# A nanobody against a PadR family regulator

The target is a PadR family transcriptional regulator from Bacteroidota, possibly just one domain of it: MRRTFLGEFEELVLLTVAILGKNAYAVTVTQELENKTGRLVGFSSVHTTLQRLEEKSYLTSVMGGATAEHGGRRKRFFVVTALGQKH

The starting nanobody, numbered sequentially rather than by an antibody scheme, is: EVQLVESGGGLVQAGGFLRLSCELRGSTFSRSISAWFRQAPGKEREFVAGMLSVKLYGEFVKGRFTISRDNAKSTVYLQMSSLKPEDTAIYFCARIDLSSSSLNPGASLYWGRGTQVTVSS

In silico complex, binder last:
């Protein structure tokens, strides 16, 4: 596999962030990916992959408001890097 | 300027067939994720199909739609069969450009303007 290509799981996670738009963080990405694929993927695998995609500049993130899903802690929202983005 | 142009929508009877097309204009991508989404009135946008190395479908598709691409034409297709009235929606294509360049060092997400699909009973 060439180093400039994403692995299949990374590609699926990146697509899932795009599906979720403004509501993409580790919990919602995990839930959505499981819903779309029918696969059990695990939160920790998704979390690691989101970090890796951000390190590779495929994603950016910001801290947002807390939710009960995270025990009141702030959550990190991810978006596909916006260079050249049109909508 | 990069543009995604959908075509092939229209009015069709239940049980019918349509093929949607999404042409990439204004650039080339060496590698990209291609996807289709849809949005019915009063509903949220939902995933229909996507591909890069493998194909992925929304659960409601149940084998009725096929995503494919023709790289020579920079075009992605959605072949729709056994259409139902609940498939009525605006269908949008999307591309995530995975090419590395000085202008786009990571990924970039592009959306088309959509094409209407209406399935009559």
């Amino acid at each position: 596999m060439r180093r400039t290509f994403l692995g299949e799981f990374e590609e699926l996670v990146l697509l899932t962030v795009a599906i979720l738009g403004k509501n993409a963080y580790a919990v919602t990405v995990t839930q959505e990916l499981e819903n779309k694929t029918g696969r059990l993927v695990g939160f920790s695998s998704v979390h690691t992959t989101l970090q890796r995609l951000e390190e590779k500049s495929y994603l950016t993130s910001v801290m947002g408001g807390a939710t009960a899903e995270h025990g009141g802690r702030r959550k990190r929202f991810f978006v596909v890097t916006a260079l050249g983005q049109k909508h | 300027e990069v543009q995604l142009v959908e075509s092939g929508g229209g009015l069709v009877q239940a049980g019918g067939f349509l093929r949607l097309s999404c042409e990439l204009r204004g650039s080339t991508f060496s590698r990209s994720i291609s996807a289709w989404f849809r949005q019915a009135p009063g509903k949220e946008r939902e995933f229909v199909a996507g591909m890069l190395s493998v194909k992925l479908y929304g659960e409601f598709v149940k084998g009725r739609f096929t995503i494919s691409r023709d790289n020579a034409k920079s075009t992605v297709y959605l072949q729709m069969s056994s259409l139902k009235p609940e498939d009525t929606a605006i269908y949008f294509c999307a591309r995530i450009d995975l090419s590395s360049s000085s202008l786009n060092p990571g990924a970039s997400l592009y959306w088309g303007r959509g094409t209407q699909v209406t399935v009559s009973s």

Every structure and effect described here comes from a structural model and has not been verified by measurement.

## The three CDR loops

We begin with two substitutions in the binder, Leu52→Lys in CDR2 and Ile96→Leu in CDR3. The predicted result is essentially unchanged. The model cannot reliably place either version on the target, so we have no contacts to compare. The parent sequence, meaning our best design so far, remains the starting one.

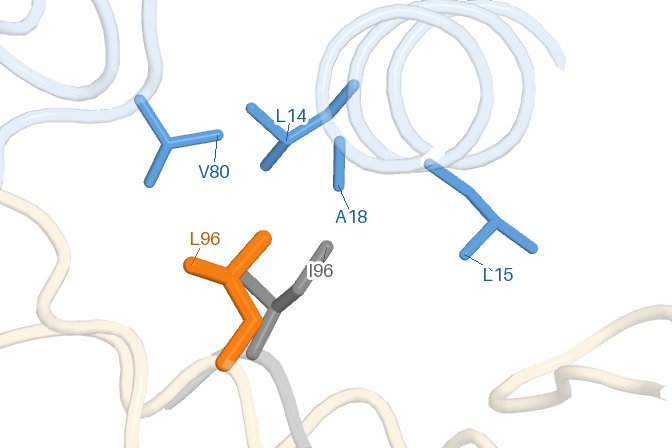
Ile96→Leu beside target Leu14, Leu15, Ala18 and Val80, with the old side chain gray, the new one orange and target residues blue. Throughout, dashed lines are the polar contacts of just the one model drawn; some don't hold up in repeat predictions, and the text doesn't count them.

The next mutant combines Ala35→Gly in CDR1 with Gly50→Trp in CDR2, and gives a predicted loss. Tryptophan needs a lot of room where glycine needs almost none, but with the placement still uncertain, contacts cannot explain the result.

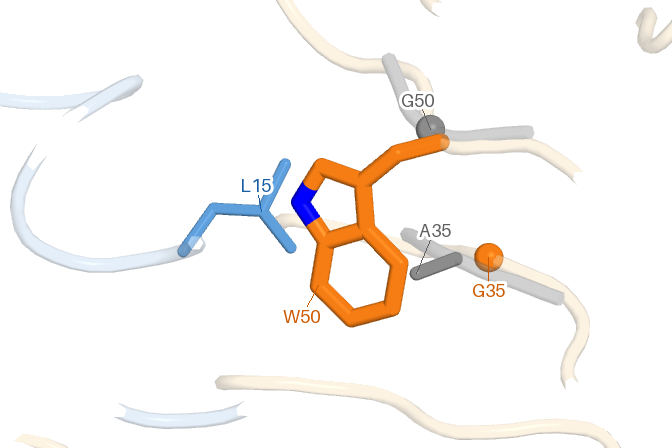
Gly50→Trp and Ala35→Gly, shown with target Leu15.

What about Gly50→Arg, together with Pro105→Gly in CDR3? This is computed to be unfavorable, again without a dependable binding geometry. Both large replacements suggest that position 50 is short of space, although each comes with a second substitution. We keep the starting sequence.

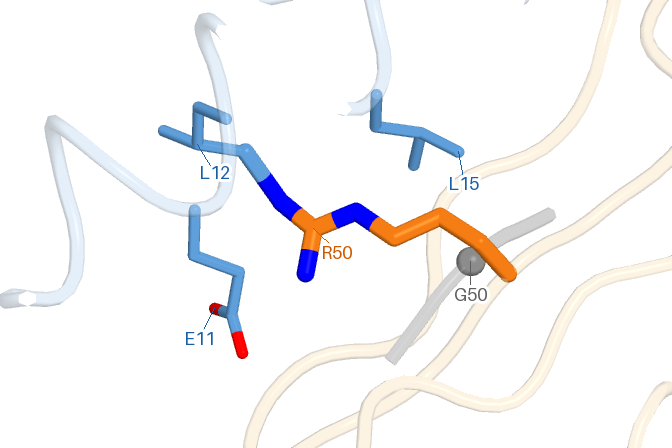
Gly50→Arg, shown with target Glu11, Leu12 and Leu15.

## CDR2 and the later part of CDR3

Now take Val54→Ser in CDR2 and Ser108→Thr in CDR3. The modelled interface improves, and we have a definite pose to look at. Ser54 forms a hydrogen bond with Glu8 on a target helix, while Thr108 rests against target Ala82 in a loop. A hydroxyl can donate a hydrogen bond to a carboxylate, which valine's side chain cannot do. That is a plausible source of the gain, though the two substitutions share the credit. This mutant becomes the parent sequence.

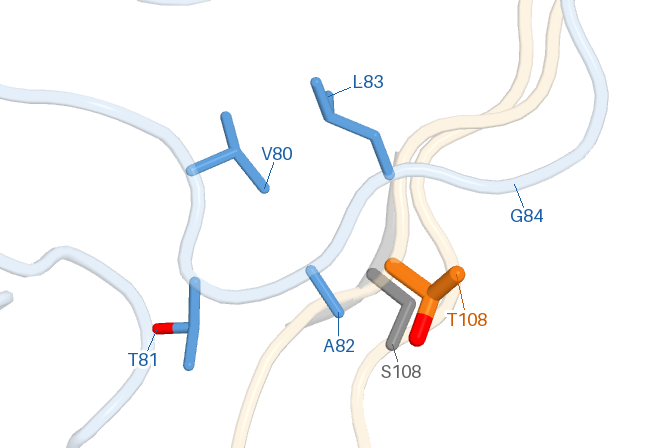
Ser108→Thr beside the target segment from Val80 to Gly84.

Next door in CDR2, Ser53→Arg makes no appreciable predicted difference. The serine lies against target Glu8 and hydrogen-bonds to Glu11 through both its side chain and its backbone. You might expect arginine to pair with one of those glutamates. Instead it bonds to the backbone of target Leu6, and binder Arg31 loses its salt bridge with Glu11. The exchange appears to balance out, and serine stays.

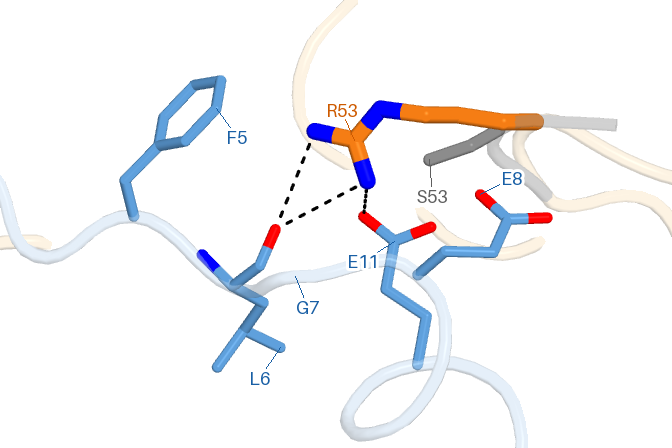
Ser53→Arg among target Phe5, Leu6, Gly7, Glu8 and Glu11.

In CDR3, Ser100→Tyr with Ala107→Val brings a predicted loss, and the model no longer settles on a placement. Ser100 has no lasting contact in the parent sequence. Ala107, however, sits against target Tyr58 and makes a backbone-to-backbone hydrogen bond with Ala82. A branched valine may crowd that close approach, but the tyrosine could also be responsible.

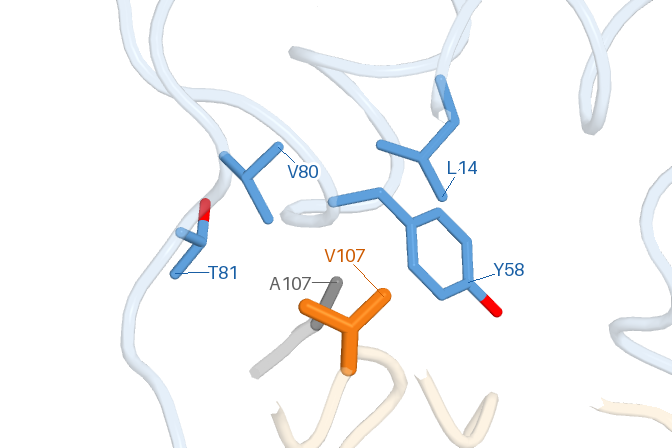
Ala107→Val, shown with target Leu14, Tyr58, Val80 and Thr81.

With Leu109→Tyr and Tyr110→Ser, also in CDR3, the modelled interface comes out about even. Originally, Leu109 nestles against target Ala18 and Leu83 and forms backbone hydrogen bonds with Ala82 and Gly84, while Tyr110 leans on Gly84. The mutant adopts a different pose, with Tyr109 bonding to the backbone of Ala18 and Ser110 making no consistent contact. This alternative offers no advantage, so we leave it.

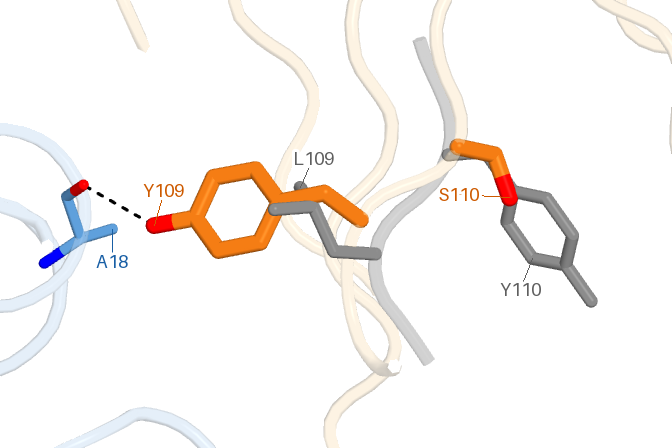
Leu109→Tyr and Tyr110→Ser near target Ala18, with the earlier binder overlaid on the mutant's pose.

Ser54→Asn in CDR2, paired with Leu109→Val, is computed to be unfavorable. The placement becomes unreliable, so we can no longer count on the bond to target Glu8 or the contacts of position 109. These look like mild changes, but asparagine holds its donor group farther out than serine does, and valine has less reach than leucine. Either could spoil the fit.

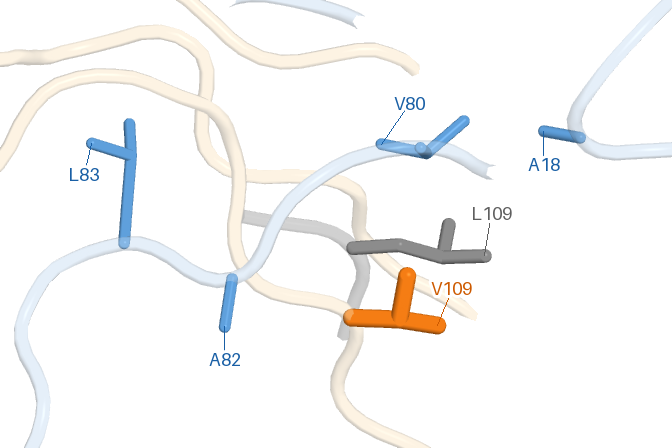
Leu109→Val, shown with target Ala18, Val80, Ala82 and Leu83.

The CDR3 pair Pro105→Gln and Gly106→Phe yields neither a predicted gain nor a loss. Pro105 rests on target Ser57, whereas glutamine only grazes it, along with Thr4, Lys56 and Tyr58. Phenylalanine, like the glycine before it, brushes Ser57 and Tyr58, and it also skims Thr81. The added bulk seems to find no pocket, and the parent sequence stands.

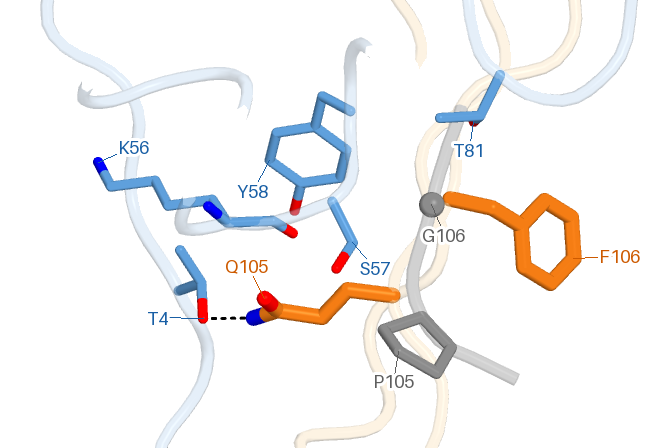
Pro105→Gln and Gly106→Phe near target Thr4, Lys56, Ser57, Tyr58 and Thr81.

Back in CDR2, the single substitution Lys55→Thr produces a large predicted gain. Yet neither lysine nor threonine keeps up any contact with the target. The new contacts appear elsewhere: binder Phe60 meets target Leu12, and binder Leu98 settles against Glu11. The effect is presumably indirect. A shorter, uncharged, branched side chain may alter how the loop sits, but the contacts do not establish a mechanism. We carry Thr55 forward in the new parent sequence.

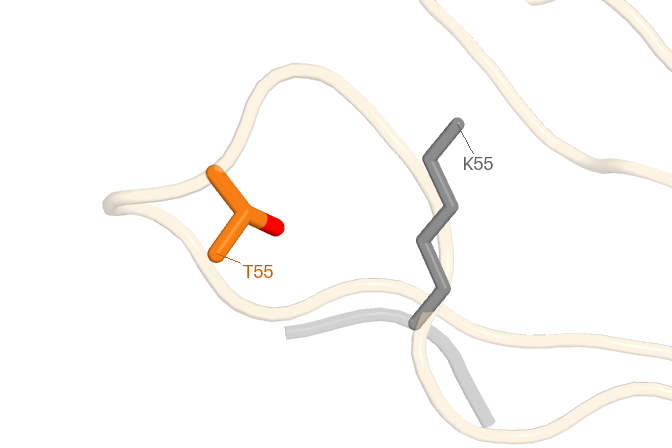
Lys55→Thr, with the earlier binder overlaid on the mutant's pose and no target residue near enough to draw.

## CDR3 and CDR1

Let us shorten two CDR3 leucines, with Leu98→Val and Leu109→Ser. The modelled interface deteriorates sharply, and the pose dissolves into uncertainty. In the parent sequence, Leu98 fits against target Leu6, Glu11 and Tyr58, and Leu109 now lies on Val80, in a target strand. Valine gives up reach and serine gives up nonpolar surface, so the likely problem is lost hydrophobic packing at one or both sites.

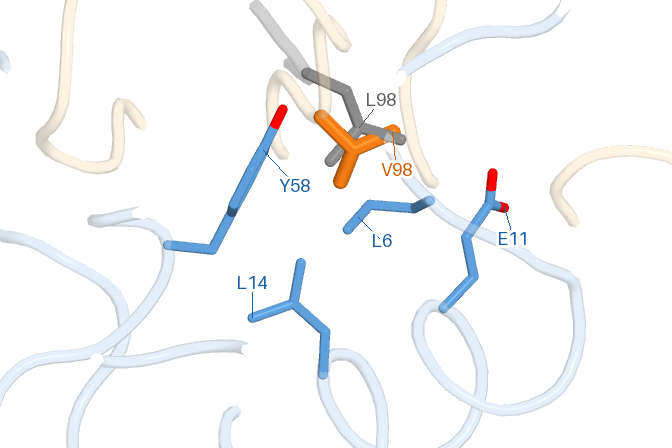
Leu98→Val with target Leu6, Glu11, Leu14 and Tyr58, the mutant overlaid on the parent sequence's pose.

Going larger, Gly106→Phe with Leu109→Tyr is computed to be strongly unfavorable. The binder takes up a different pose. Gly106 only skims target Lys56, Ser57 and Tyr58, whereas Phe106 lands on Thr60 and Val79. Position 109 trades its contact with Val80 for a hydrogen bond to the backbone of Ala18. Each substitution appeared earlier in a neutral mutant, so their cost seems to depend on the surrounding sequence and the pose being displaced.

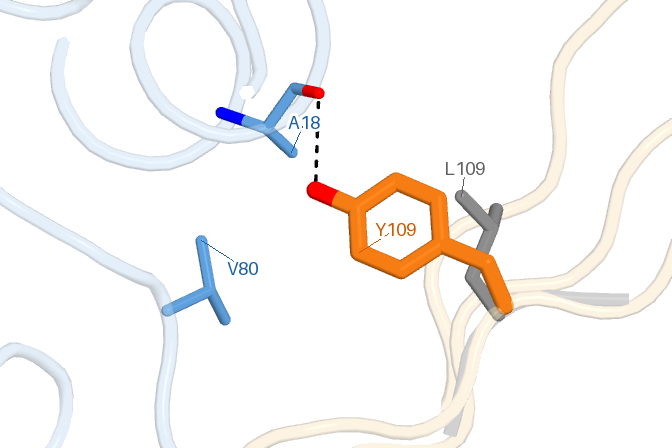
Leu109→Tyr near target Ala18 and Val80, with the earlier binder overlaid on the mutant's pose.

Next come Arg31→Gln in CDR1 and Ile96→Phe in CDR3, with a large predicted loss. On paper there is much to like. Arg31 sits near the similarly charged target Arg3, and glutamine removes that repulsion, though it makes no stable contact itself. Ile96 touches target Leu14, while phenylalanine also reaches Leu15, Ala18 and Val80. Binder Phe37, Leu52 and Thr108 pick up contacts with target Ala18, Leu15 and Leu83, respectively.

But look at the cost. Binder Ile33 comes away from target Leu14 and Leu15, and Ser53 loses its backbone hydrogen bond to Glu11. The ring may be displacing well-fitted neighbors, though losing the arginine could matter too. New contacts alone do not make a better design.

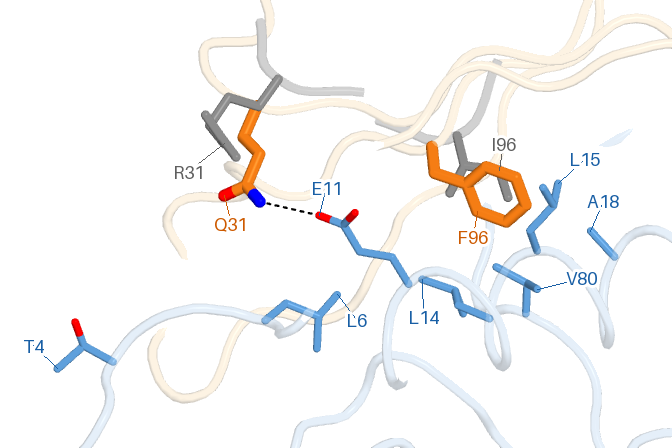
Ile96→Phe and Arg31→Gln with target Thr4, Leu6, Glu11, Leu14, Leu15, Ala18 and Val80.

Under Ser102→Gly and Tyr110→Arg, both in CDR3, the modelled interface deteriorates. Position 102 stays out of contact, and arginine gives up the tyrosine's faint touch on target Gly84. More tellingly, binder Phe60 leaves target Leu12 and Leu98 leaves Glu11, the very contacts that arrived with Thr55. A change in loop flexibility or charge may be felt at a distance. We keep the parent sequence.

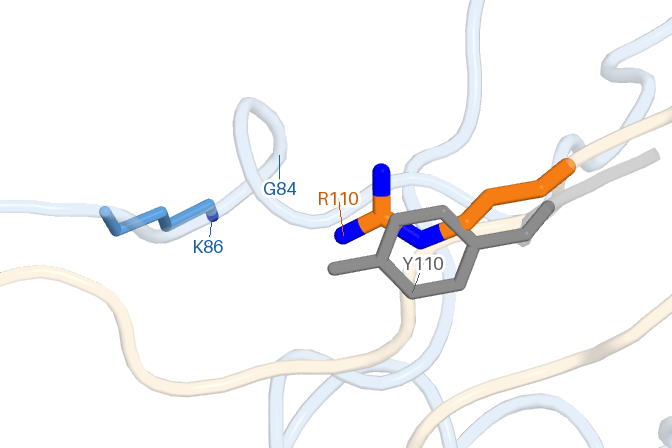
Tyr110→Arg, shown with target Gly84 and Lys86.

## CDR2 and binder positions 108 and 109

Now consider Leu52→Gly in CDR2 with Thr108→Leu in CDR3. This mutant is computed to be favorable. Leu52 presses against target Glu8, Glu11 and Leu12, while glycine merely grazes Glu11. Position 108 stays peripheral, exchanging light contact with target Leu83 and Gly84 for light contact with Thr81.

So where might the gain come from? The pose shifts, bringing binder Ser53 against target Glu8 and binder Leu56 onto Leu12 and Leu15, while Phe60 lets go of Leu12. Removing the side chain at 52 may let CDR2 seat better on the helix, although we cannot separate that from the effect of Leu108. Both substitutions enter the parent sequence.

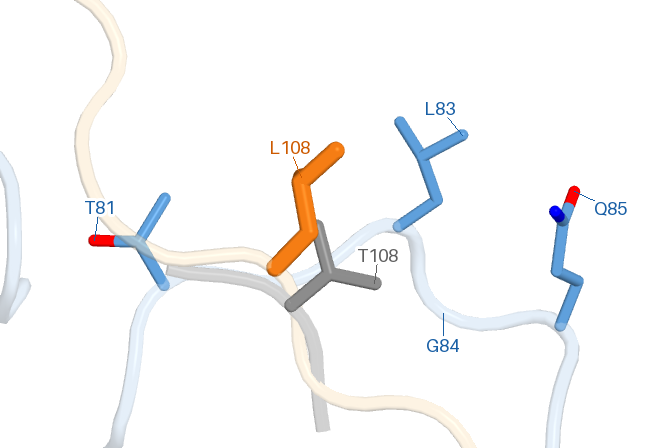
Thr108→Leu beside target Thr81, Leu83, Gly84 and Gln85.

Ser54→Val and Leu108→Ser restore the starting residues at those positions, and the modelled interface deteriorates markedly. Valine touches target Glu8 and Leu12 but cannot supply serine's hydrogen bond to Glu8. Ser108 rests on Ala82, where leucine only brushed Thr81, and binder Leu109 gains contact with Leu83 and a backbone bond to Gly84. Meanwhile, binder Ile33, Ser53 and Leu98 lose their packing against target Leu14, Glu8 and Glu11, respectively. Closer contact along the target's loop apparently fails to compensate for a poorer fit on its helix.

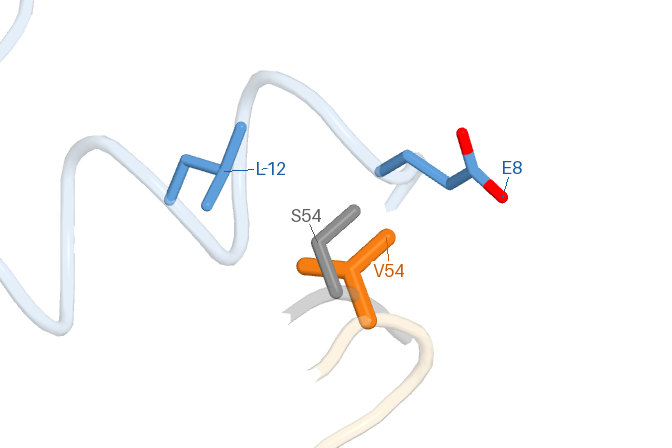
Ser54→Val beside target Glu8 and Leu12.

For Ser54→Gly with Leu109→Tyr, we get a large predicted loss. Tyrosine keeps leucine's contact with target Val80, but glycine has no hydroxyl to offer Glu8 and scarcely reaches it. The missing hydrogen bond is the clearest change, and it fits the results with valine and asparagine at 54. Still, none of those mutants changes position 54 alone, and the tyrosine may contribute here.

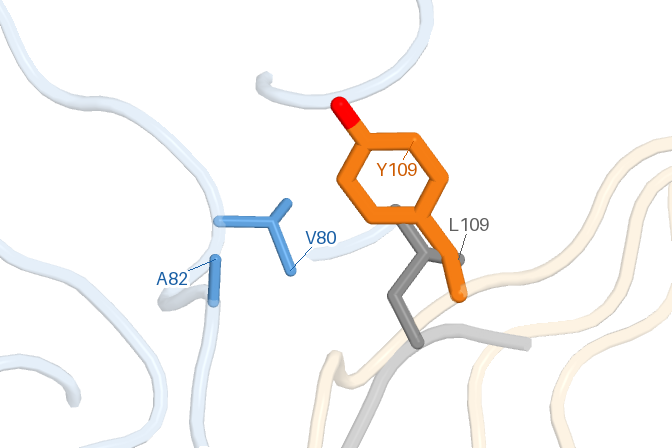
Leu109→Tyr beside target Val80 and Ala82.

## What the target wants from a binder

The best design overall carries Leu52→Gly, Val54→Ser, Lys55→Thr and Ser108→Leu: EVQLVESGGGLVQAGGFLRLSCELRGSTFSRSISAWFRQAPGKEREFVAGMGSSTLYGEFVKGRFTISRDNAKSTVYLQMSSLKPEDTAIYFCARIDLSSSSLNPGALLYWGRGTQVTVSS

It represents a large predicted gain over the start, although the model is only moderately confident of its interface.

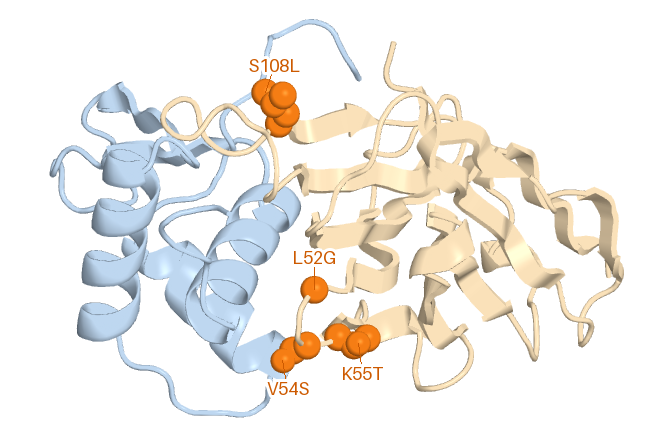
The whole complex, with the target pale blue, the binder pale orange and side chains that differ from the start as orange spheres.

The predictions favor a binder that meets both the acidic and the hydrophobic residues of one target helix. On the acidic side, they favor small hydrogen-bond donors: binder Ser54 for target Glu8, and Ser53 for Glu11, although arginine at 53 is tolerated in an earlier parent sequence. Binder Arg31 adds a salt bridge to Glu11, lies against Phe5 and bonds to the backbone of Leu6.

On the hydrophobic side, the model favors medium-sized aliphatic side chains. Binder Ile33 covers target Glu11, Leu14 and Leu15, and binder Leu56 meets Leu12, Leu15 and Lys36. From CDR3, Ile96 reaches Leu14 and Val80, Leu98 lies against Glu11 and Tyr58, and Leu109 rests on Val80. The framework contributes aromatic surface, with Phe37 and Phe47 on target Ile19 and Phe47 also on Lys36.

Residues with little direct contact matter too. Threonine at 55 is the only gain traced to a single substitution, while glycine at 52 and leucine at 108 are favored as a pair.

As for what to avoid, the evidence comes from paired substitutions. It argues against replacing Ser54, shortening Leu98 or Leu109, and adding bulk at 50, 96 or 107. Tyrosine at 109 is neutral at best. Above all, the predictions favor preserving the fit along the target helix from Glu8 to Ile19, even when a substitution offers new contacts elsewhere.